# Shaping a minibinder's interface with SdhE

The target is the FAD assembly factor SdhE from Alphaproteobacteria: MSETPEHRLKRLSMRSMRRGIKEMDIILMRYSEAKLAQMDAAQLDAYEALLEENDQDLYQWVSGQRPAPDALRGLIDDIATTACNR

The starting design is a 65-residue minibinder: SNEEDVEYALRKLRYLIRFAEDIDSPELFRRAERLYRRIIKNGKPVEEEIEELFELFEEQLEKLQ

Co-folded model of the target and the binder:
């Protein structure tokens, strides 16, 4: 069974708010609120893949403590700009 | 701080309430709205109960697929 685009957005929104680190809850809730509805299918695929990453890694990348992997760098930069005042 | 914790808990619940309406889930709506009102009244976020509601939402969304 395939998921509708509307249901996908709700599922990804909820996954953005269910993180293992409170700071990541806040960051990804802000980012998804600002950007998720504007994403096309390829962008949603990339975002969904990012949500599978470890929360400590995500925080270190978004905060700039460690460089993000090349494949995630563009998206991590957009999150930092959008949700972290960077 | 507890005020920030309450604020974010209420924000999550507002999303759950809206999503419950969108997927026509009266049970999720009622439970999320009750928890929202309880947190407003007593000022205490209840993370485990919010997580249970996220689990319920995910289950109900999967049934629609």

The site is mostly helical. Target Met14, Met17, Ile26 and Met29 offer nonpolar surface among His7, Lys10, Arg11, Lys22, Asp25, Glu33 and the loop residue Arg18. The binder meets them with helices 1 and 3.

Every structure and binding effect here is computed, not measured. Each variant is made from the current lead and compared with it, beginning with the starting design.

## The binder's C-terminal end

Binder Leu61, in helix 3, rests against target His7 and Arg11. Is complex formation favoured or disfavoured by L61R?

Disfavoured, in the prediction, and no reliable binding pose emerges. A positive charge may be unwelcome beside target Arg11.

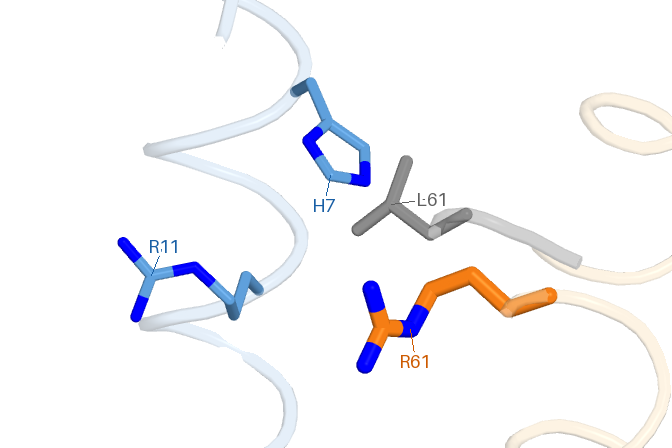
L61R is shown with the old side chain in gray, the new one in orange, and target His7 and Arg11 in blue. The close-ups each come from a single predicted structure, whose polar contacts are dashed; the text counts only contacts that most of the models share.

Does binding get worse or better when L61S puts a small polar residue by the same target pair?

Worse, the model suggests. Serine only grazes target His7, and binder Leu64 loses its contact there too. Leucine's nonpolar bulk probably helps seat this end of the helix.

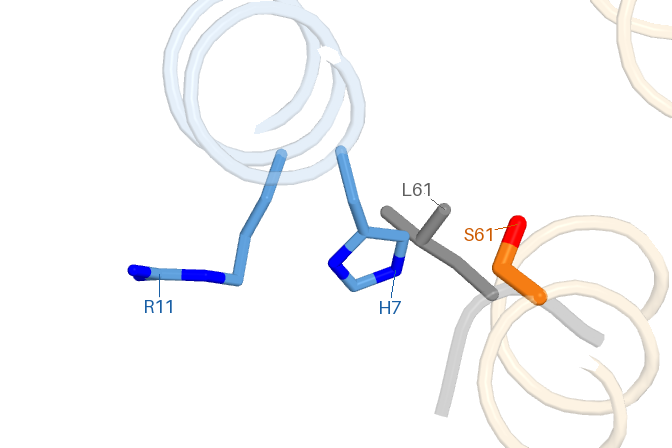
L61S is shown beside target His7 and Arg11.

In helix 1, binder Lys12 pairs with target Asp25, hydrogen-bonds to the Met17 backbone and touches Met17 and Met29, while binder Leu16 meets target Met14. In helix 3, binder Glu51 pairs with target Arg18. Is K12M/L16Y/E51Q/L61Y, which also replaces Leu61, an upgrade?

No, it is a large predicted downgrade, with no dependable pose. Removing salt bridges and adding bulky rings could both contribute, but their effects cannot be separated.

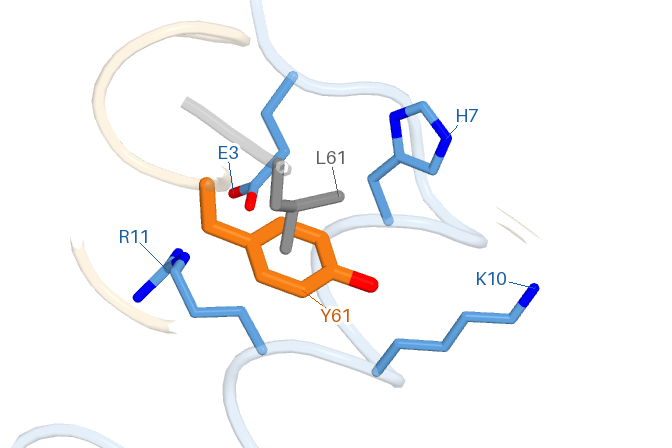
L61Y is shown with target Glu3, His7, Lys10 and Arg11.

The binder's terminal Gln65 touches and hydrogen-bonds to target Glu3. Does Q65E raise, lower or preserve binding?

It roughly preserves predicted binding, and the current lead stays. The residues still touch, though like charges replace the hydrogen bond. A flexible chain end may tolerate that mismatch.

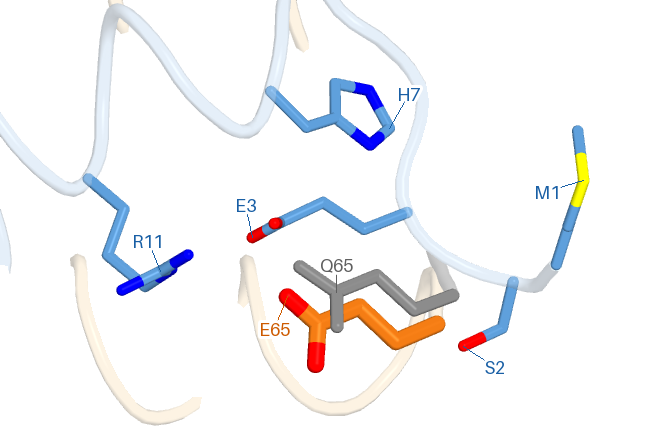
Q65E is shown near target Met1, Ser2, Glu3, His7 and Arg11.

## Around target Met14 and Arg18

Binder Leu16 lies against target Met14. True or false: L16V would cost some binding.

True, predicted binding falls. Valine hardly reaches Met14, and binder Tyr15 loses its hold on target Glu33. The shorter side chain may alter how helix 1 sits.

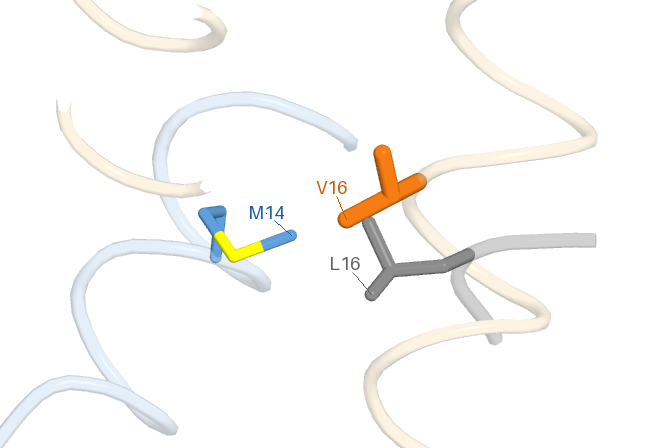
L16V is shown beside target Met14.

Binder Glu51 forms a salt bridge with target Arg18. Does E51G favour or disfavour the complex?

The prediction favours it, and this variant becomes the current lead. Glycine only brushes Arg18, but binder Glu55, a helical turn away, now packs against that arginine and pairs with it. Removing one partner may let Arg18 reach a better-placed one.

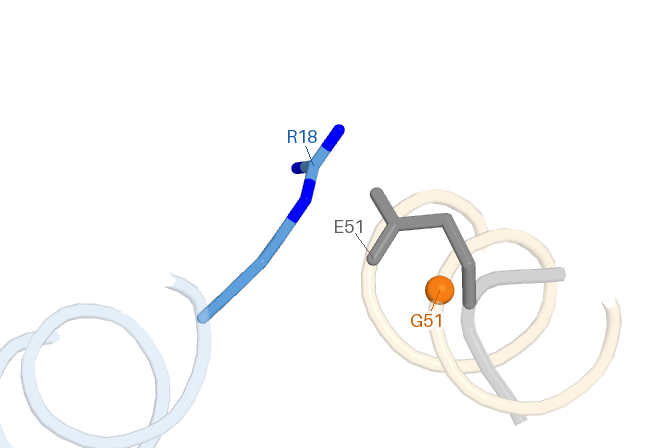
E51G is shown beside target Arg18.

Binder Phe57, in helix 3, presses against target Lys10 and Met14. Does binding get worse or better with F57W?

Far worse, by prediction, and the binder cannot be placed with confidence. The larger ring may not fit the available space.

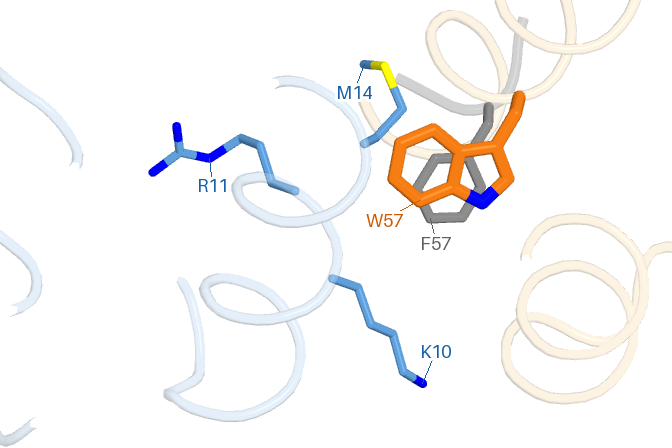
F57W is shown with target Lys10, Arg11 and Met14.

Binder Phe19, in helix 1, covers target Lys10, Ser13 and Met14. Along helix 3 from Phe57, binder Phe54 covers target Met14, Met17 and Arg18, and binder Leu64 meets target His7. Is F19L/F54V/F57M/L64E an upgrade?

No, it is a predicted downgrade. Binder Glu64 gains a salt bridge to target Lys10, but positions 19, 54 and 57 lose target Ser13, Met17 and Lys10, respectively. Thinner packing may outweigh the new charge pair, though no mutation is isolated.

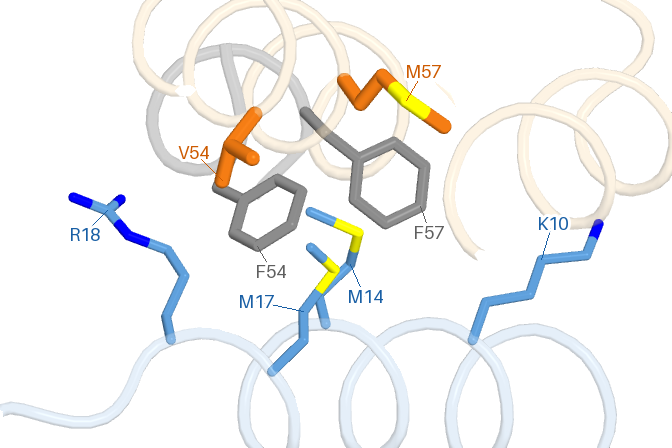
F54V/F57M is shown with target Lys10, Met14, Met17 and Arg18.

Binder Leu16 offers target Met14 a nonpolar neighbour. Does L16R raise, lower or preserve binding?

It sharply lowers computed binding. Arginine still touches Met14 and even hydrogen-bonds to its backbone, but binder Phe19 and Asp22 lose some packing. Placing a charge in these nonpolar surroundings probably costs more than the bond returns.

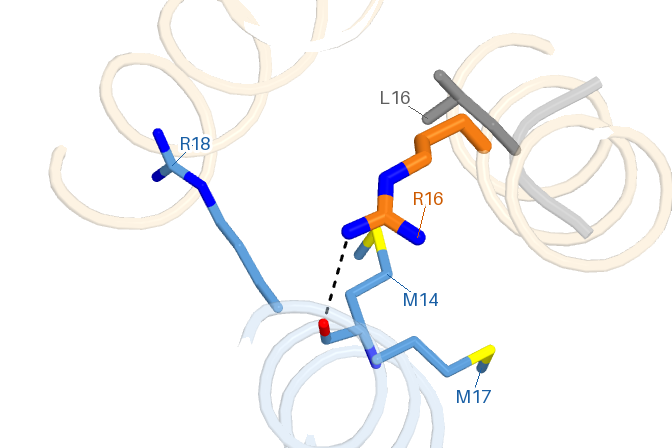
L16R is shown with target Met14, Met17 and Arg18.

Binder Asp5, in helix 1, pairs with target Lys22, while binder Leu16, Phe54 and Phe57 surround target Met14. True or false: D5L/L16F/F54I/F57L would cost binding.

True, the predicted loss is large, and the pose is uncertain. Reshaping the cluster while removing a salt bridge may spoil the fit, even though every replacement is hydrophobic.

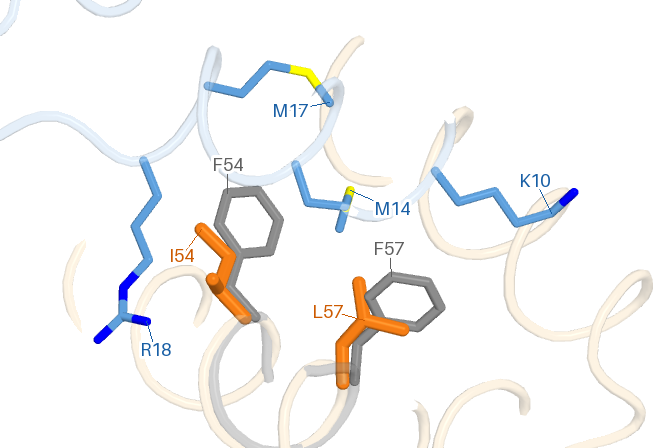
F54I/F57L is laid onto the earlier design's pose beside target Lys10, Met14, Met17 and Arg18.

## Helix 3 and the target's charged residues

Binder Glu47 sits near target Asp25, another negative charge. Is complex formation favoured or disfavoured by E47F?

Strongly disfavoured, in the model. The like-charge pairing disappears, but phenylalanine finds no lasting target contact, while binder Tyr8 gains a hydrogen bond to Asp25. These contacts do not explain so large a loss.

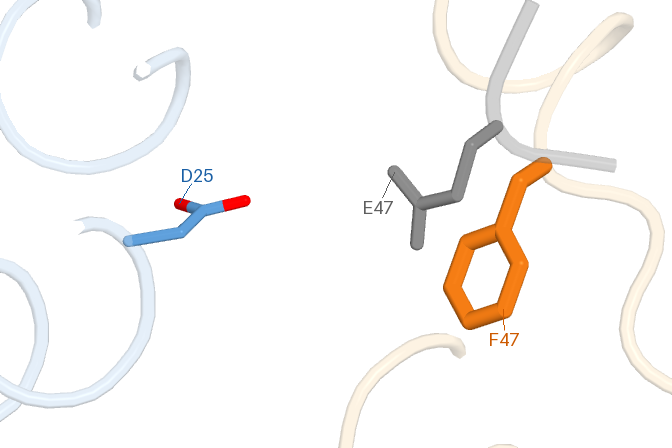
E47F is shown with target Asp25.

In the current lead, binder Glu58 only skims target Arg11 and Arg15. Does binding get worse or better with E58L?

Better, the model predicts, and E58L joins E51G in the current lead. Leucine settles against target Arg11, probably using the hydrocarbon stretch of its side chain. Even a charged residue can offer a packing surface.

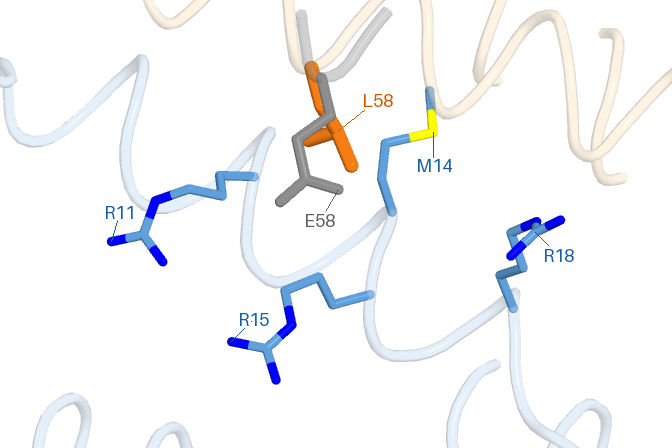
E58L is shown with target Arg11, Met14, Arg15 and Arg18.

## Across both binding helices

Binder Tyr15, in helix 1, touches target Met17 and hydrogen-bonds to Glu33. Binder Phe19 covers target Lys10, Ser13 and Met14, while binder Gly51 and Leu64 adjoin target Arg18 and His7, respectively. Is Y15A/F19W/G51D/L64A an upgrade?

No, it is a steep predicted downgrade. Tryptophan reaches target Met17 and aspartate pairs with Arg18, but the alanines give up Glu33 and most of the His7 contact. Binder Leu58 also leaves target Arg11. Together, the losses may overwhelm any gain.

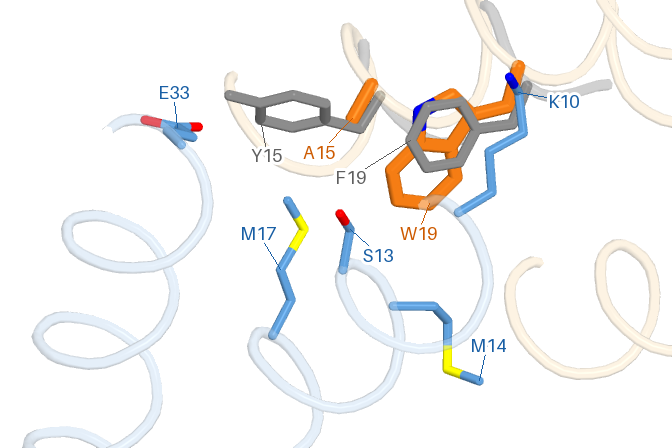
Y15A/F19W is shown with target Lys10, Ser13, Met14, Met17 and Glu33.

Binder Tyr15, Gly51 and Phe54 between them meet target Met14, Met17, Arg18 and Glu33, and binder Gln65 meets target Glu3. Does Y15N/G51D/F54W/Q65Y raise, lower or preserve binding?

It greatly lowers predicted binding. With several mutations and no trustworthy pose, the cause remains open.

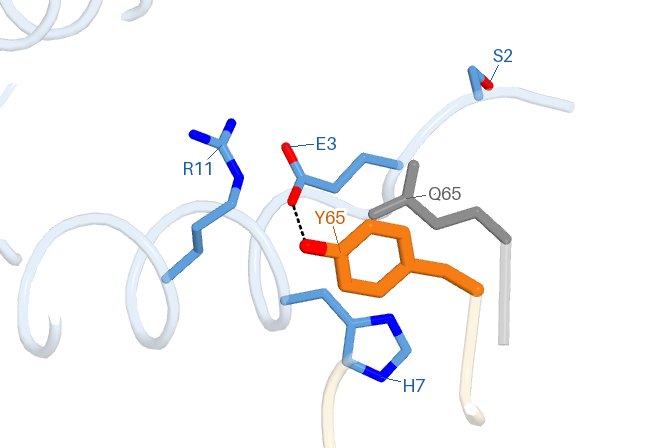
Q65Y is shown with target Ser2, Glu3, His7 and Arg11.

Binder Leu58 leans on target Arg11. True or false: L58V would cost some binding.

True, modelled binding drops. Valine still touches Arg11, so the contacts offer little explanation. Its shorter reach or weaker preference for helices may matter.

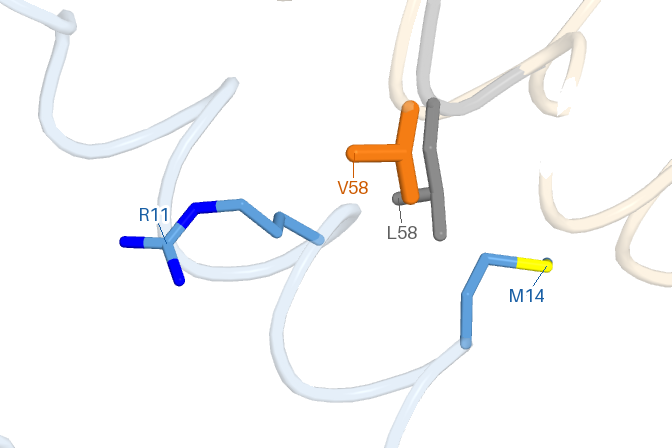
L58V is shown with target Arg11 and Met14.

The binder's own Arg11, in helix 1, touches target Met29 and shares target Glu33 with binder Tyr15. In helix 3, binder Glu48 has no steady target partner, and Gly51 grazes target Arg18. Does R11K/Y15A/E48A/G51D favour or disfavour the complex?

The prediction strongly disfavours it. Lysine keeps the old contacts and aspartate pairs with target Arg18, but binder Ala15 loses Glu33. Both Y15A and G51D recur in poor variants, though neither is tested alone.

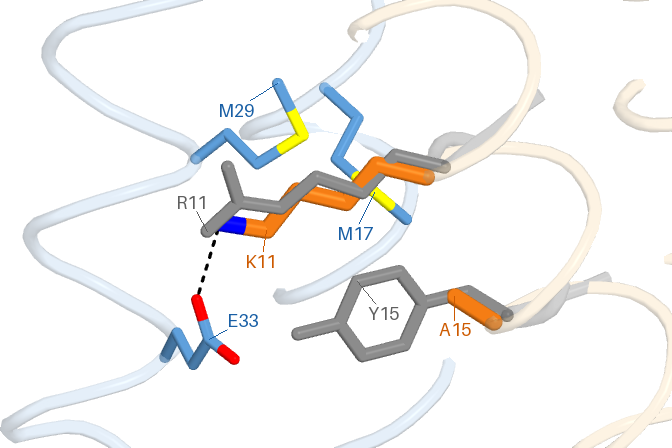
R11K/Y15A is shown with target Met17, Met29 and Glu33.

Binder Phe54 spans target Met14, Met17 and Arg18. Does binding get worse or better with F54L?

Most likely neither, by prediction, so the current lead keeps phenylalanine. Leucine reaches the same residues, suggesting that a ring is optional. Binder Tyr15 loses target Glu33, but a new hydrogen bond from the binder's Gly51 backbone to target Arg18 may compensate.

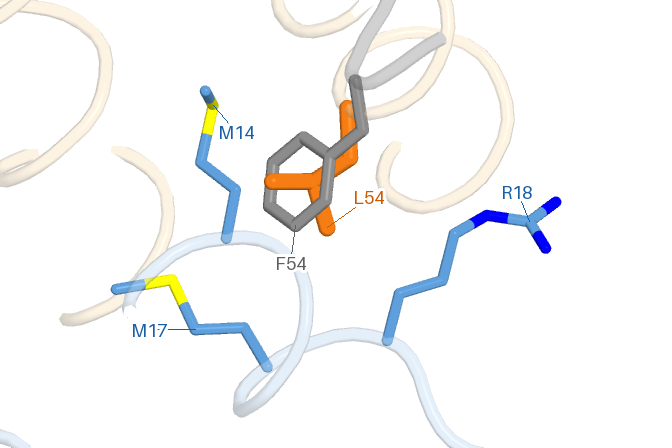
F54L is shown with target Met14, Met17 and Arg18.

## Helix 1 and the target's methionines

Binder Tyr8 touches target Ile26 and Met29 and hydrogen-bonds to Arg30. Binder Arg11 and Glu55 pair with target Glu33 and Arg18, respectively, and binder Phe19 covers target Lys10, Ser13 and Met14. Is Y8R/R11K/F19W/E55D an upgrade?

Yes, it is a predicted upgrade, and all four mutations enter the current lead. Both salt bridges survive, binder Trp19 extends to target Met17, and the binder's Gly51 backbone hydrogen-bonds to target Arg18. Binder Arg8 loses the Arg30 bond but keeps its packing and adds target Lys22, despite their like charges. Broader packing may help, though no mutation can take sole credit.

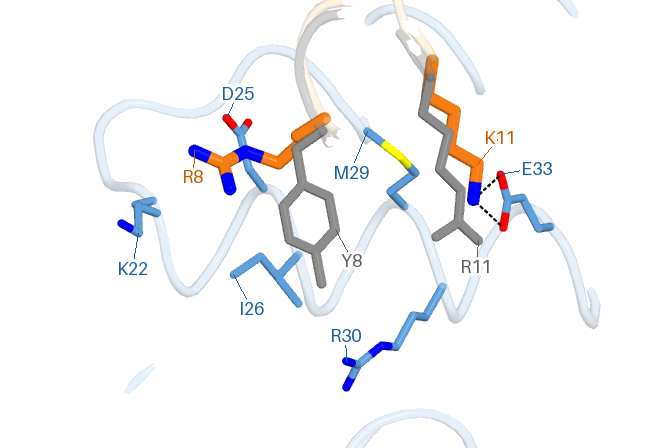
Y8R/R11K is shown with target Lys22, Asp25, Ile26, Met29, Arg30 and Glu33.

Binder Trp19 now spans target Lys10, Ser13, Met14 and Met17. Does W19I raise, lower or preserve binding?

It lowers predicted binding by a wide margin. Isoleucine retains only Lys10, and binder Tyr15 loses target Glu33. A broad ring seems important for covering this patch.

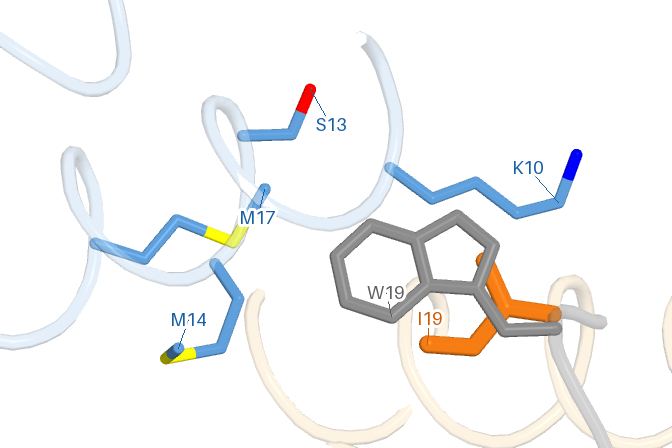
W19I is shown with target Lys10, Ser13, Met14 and Met17.

## The whole interface

The best design carries Y8R/R11K/F19W/E51G/E55D/E58L. Its interface is modelled with confidence, and its predicted binding is far better than the starting design's.

Its sequence is: SNEEDVERALKKLRYLIRWAEDIDSPELFRRAERLYRRIIKNGKPVEEEIGELFDLFLEQLEKLQ

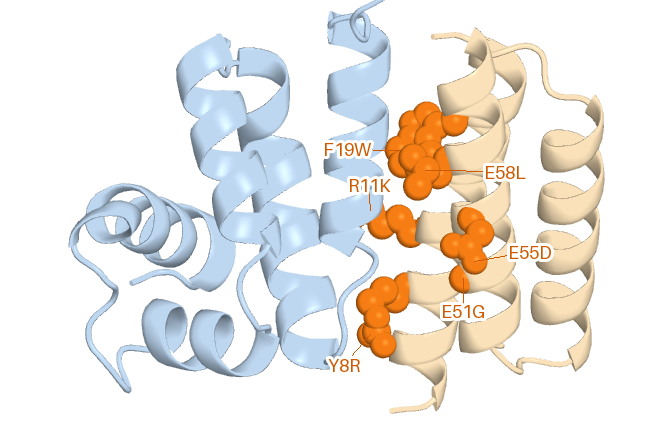
The final complex shows the target in pale blue, the binder in pale orange, and side chains changed from the start as orange spheres.

The predictions favour a closely fitted hydrophobic centre over target Lys10, Met14 and Met17. On the binder, that means a broad aromatic at 19, phenylalanine or leucine at 54, and phenylalanine at 57. Leucine is preferred at 16, although its direct contact disappears in the best design. Leucines at 58, 61 and 64 extend the packing to target Arg11 and His7.

Around that centre, the favoured design pairs binder Asp5, Lys11 and Lys12 with target Lys22, Glu33 and Asp25, and keeps binder Tyr15, though these contributions are not tested singly. Target Arg18 appears best served by glycine at binder position 51 and an acid at 55.

The predictions argue against arginine or shorter side chains at binder positions 16 and 61, isoleucine at 19, phenylalanine at 47, tryptophan at 57 and valine at 58. They also suggest that an added hydrogen bond or salt bridge is a poor trade for well-fitted packing.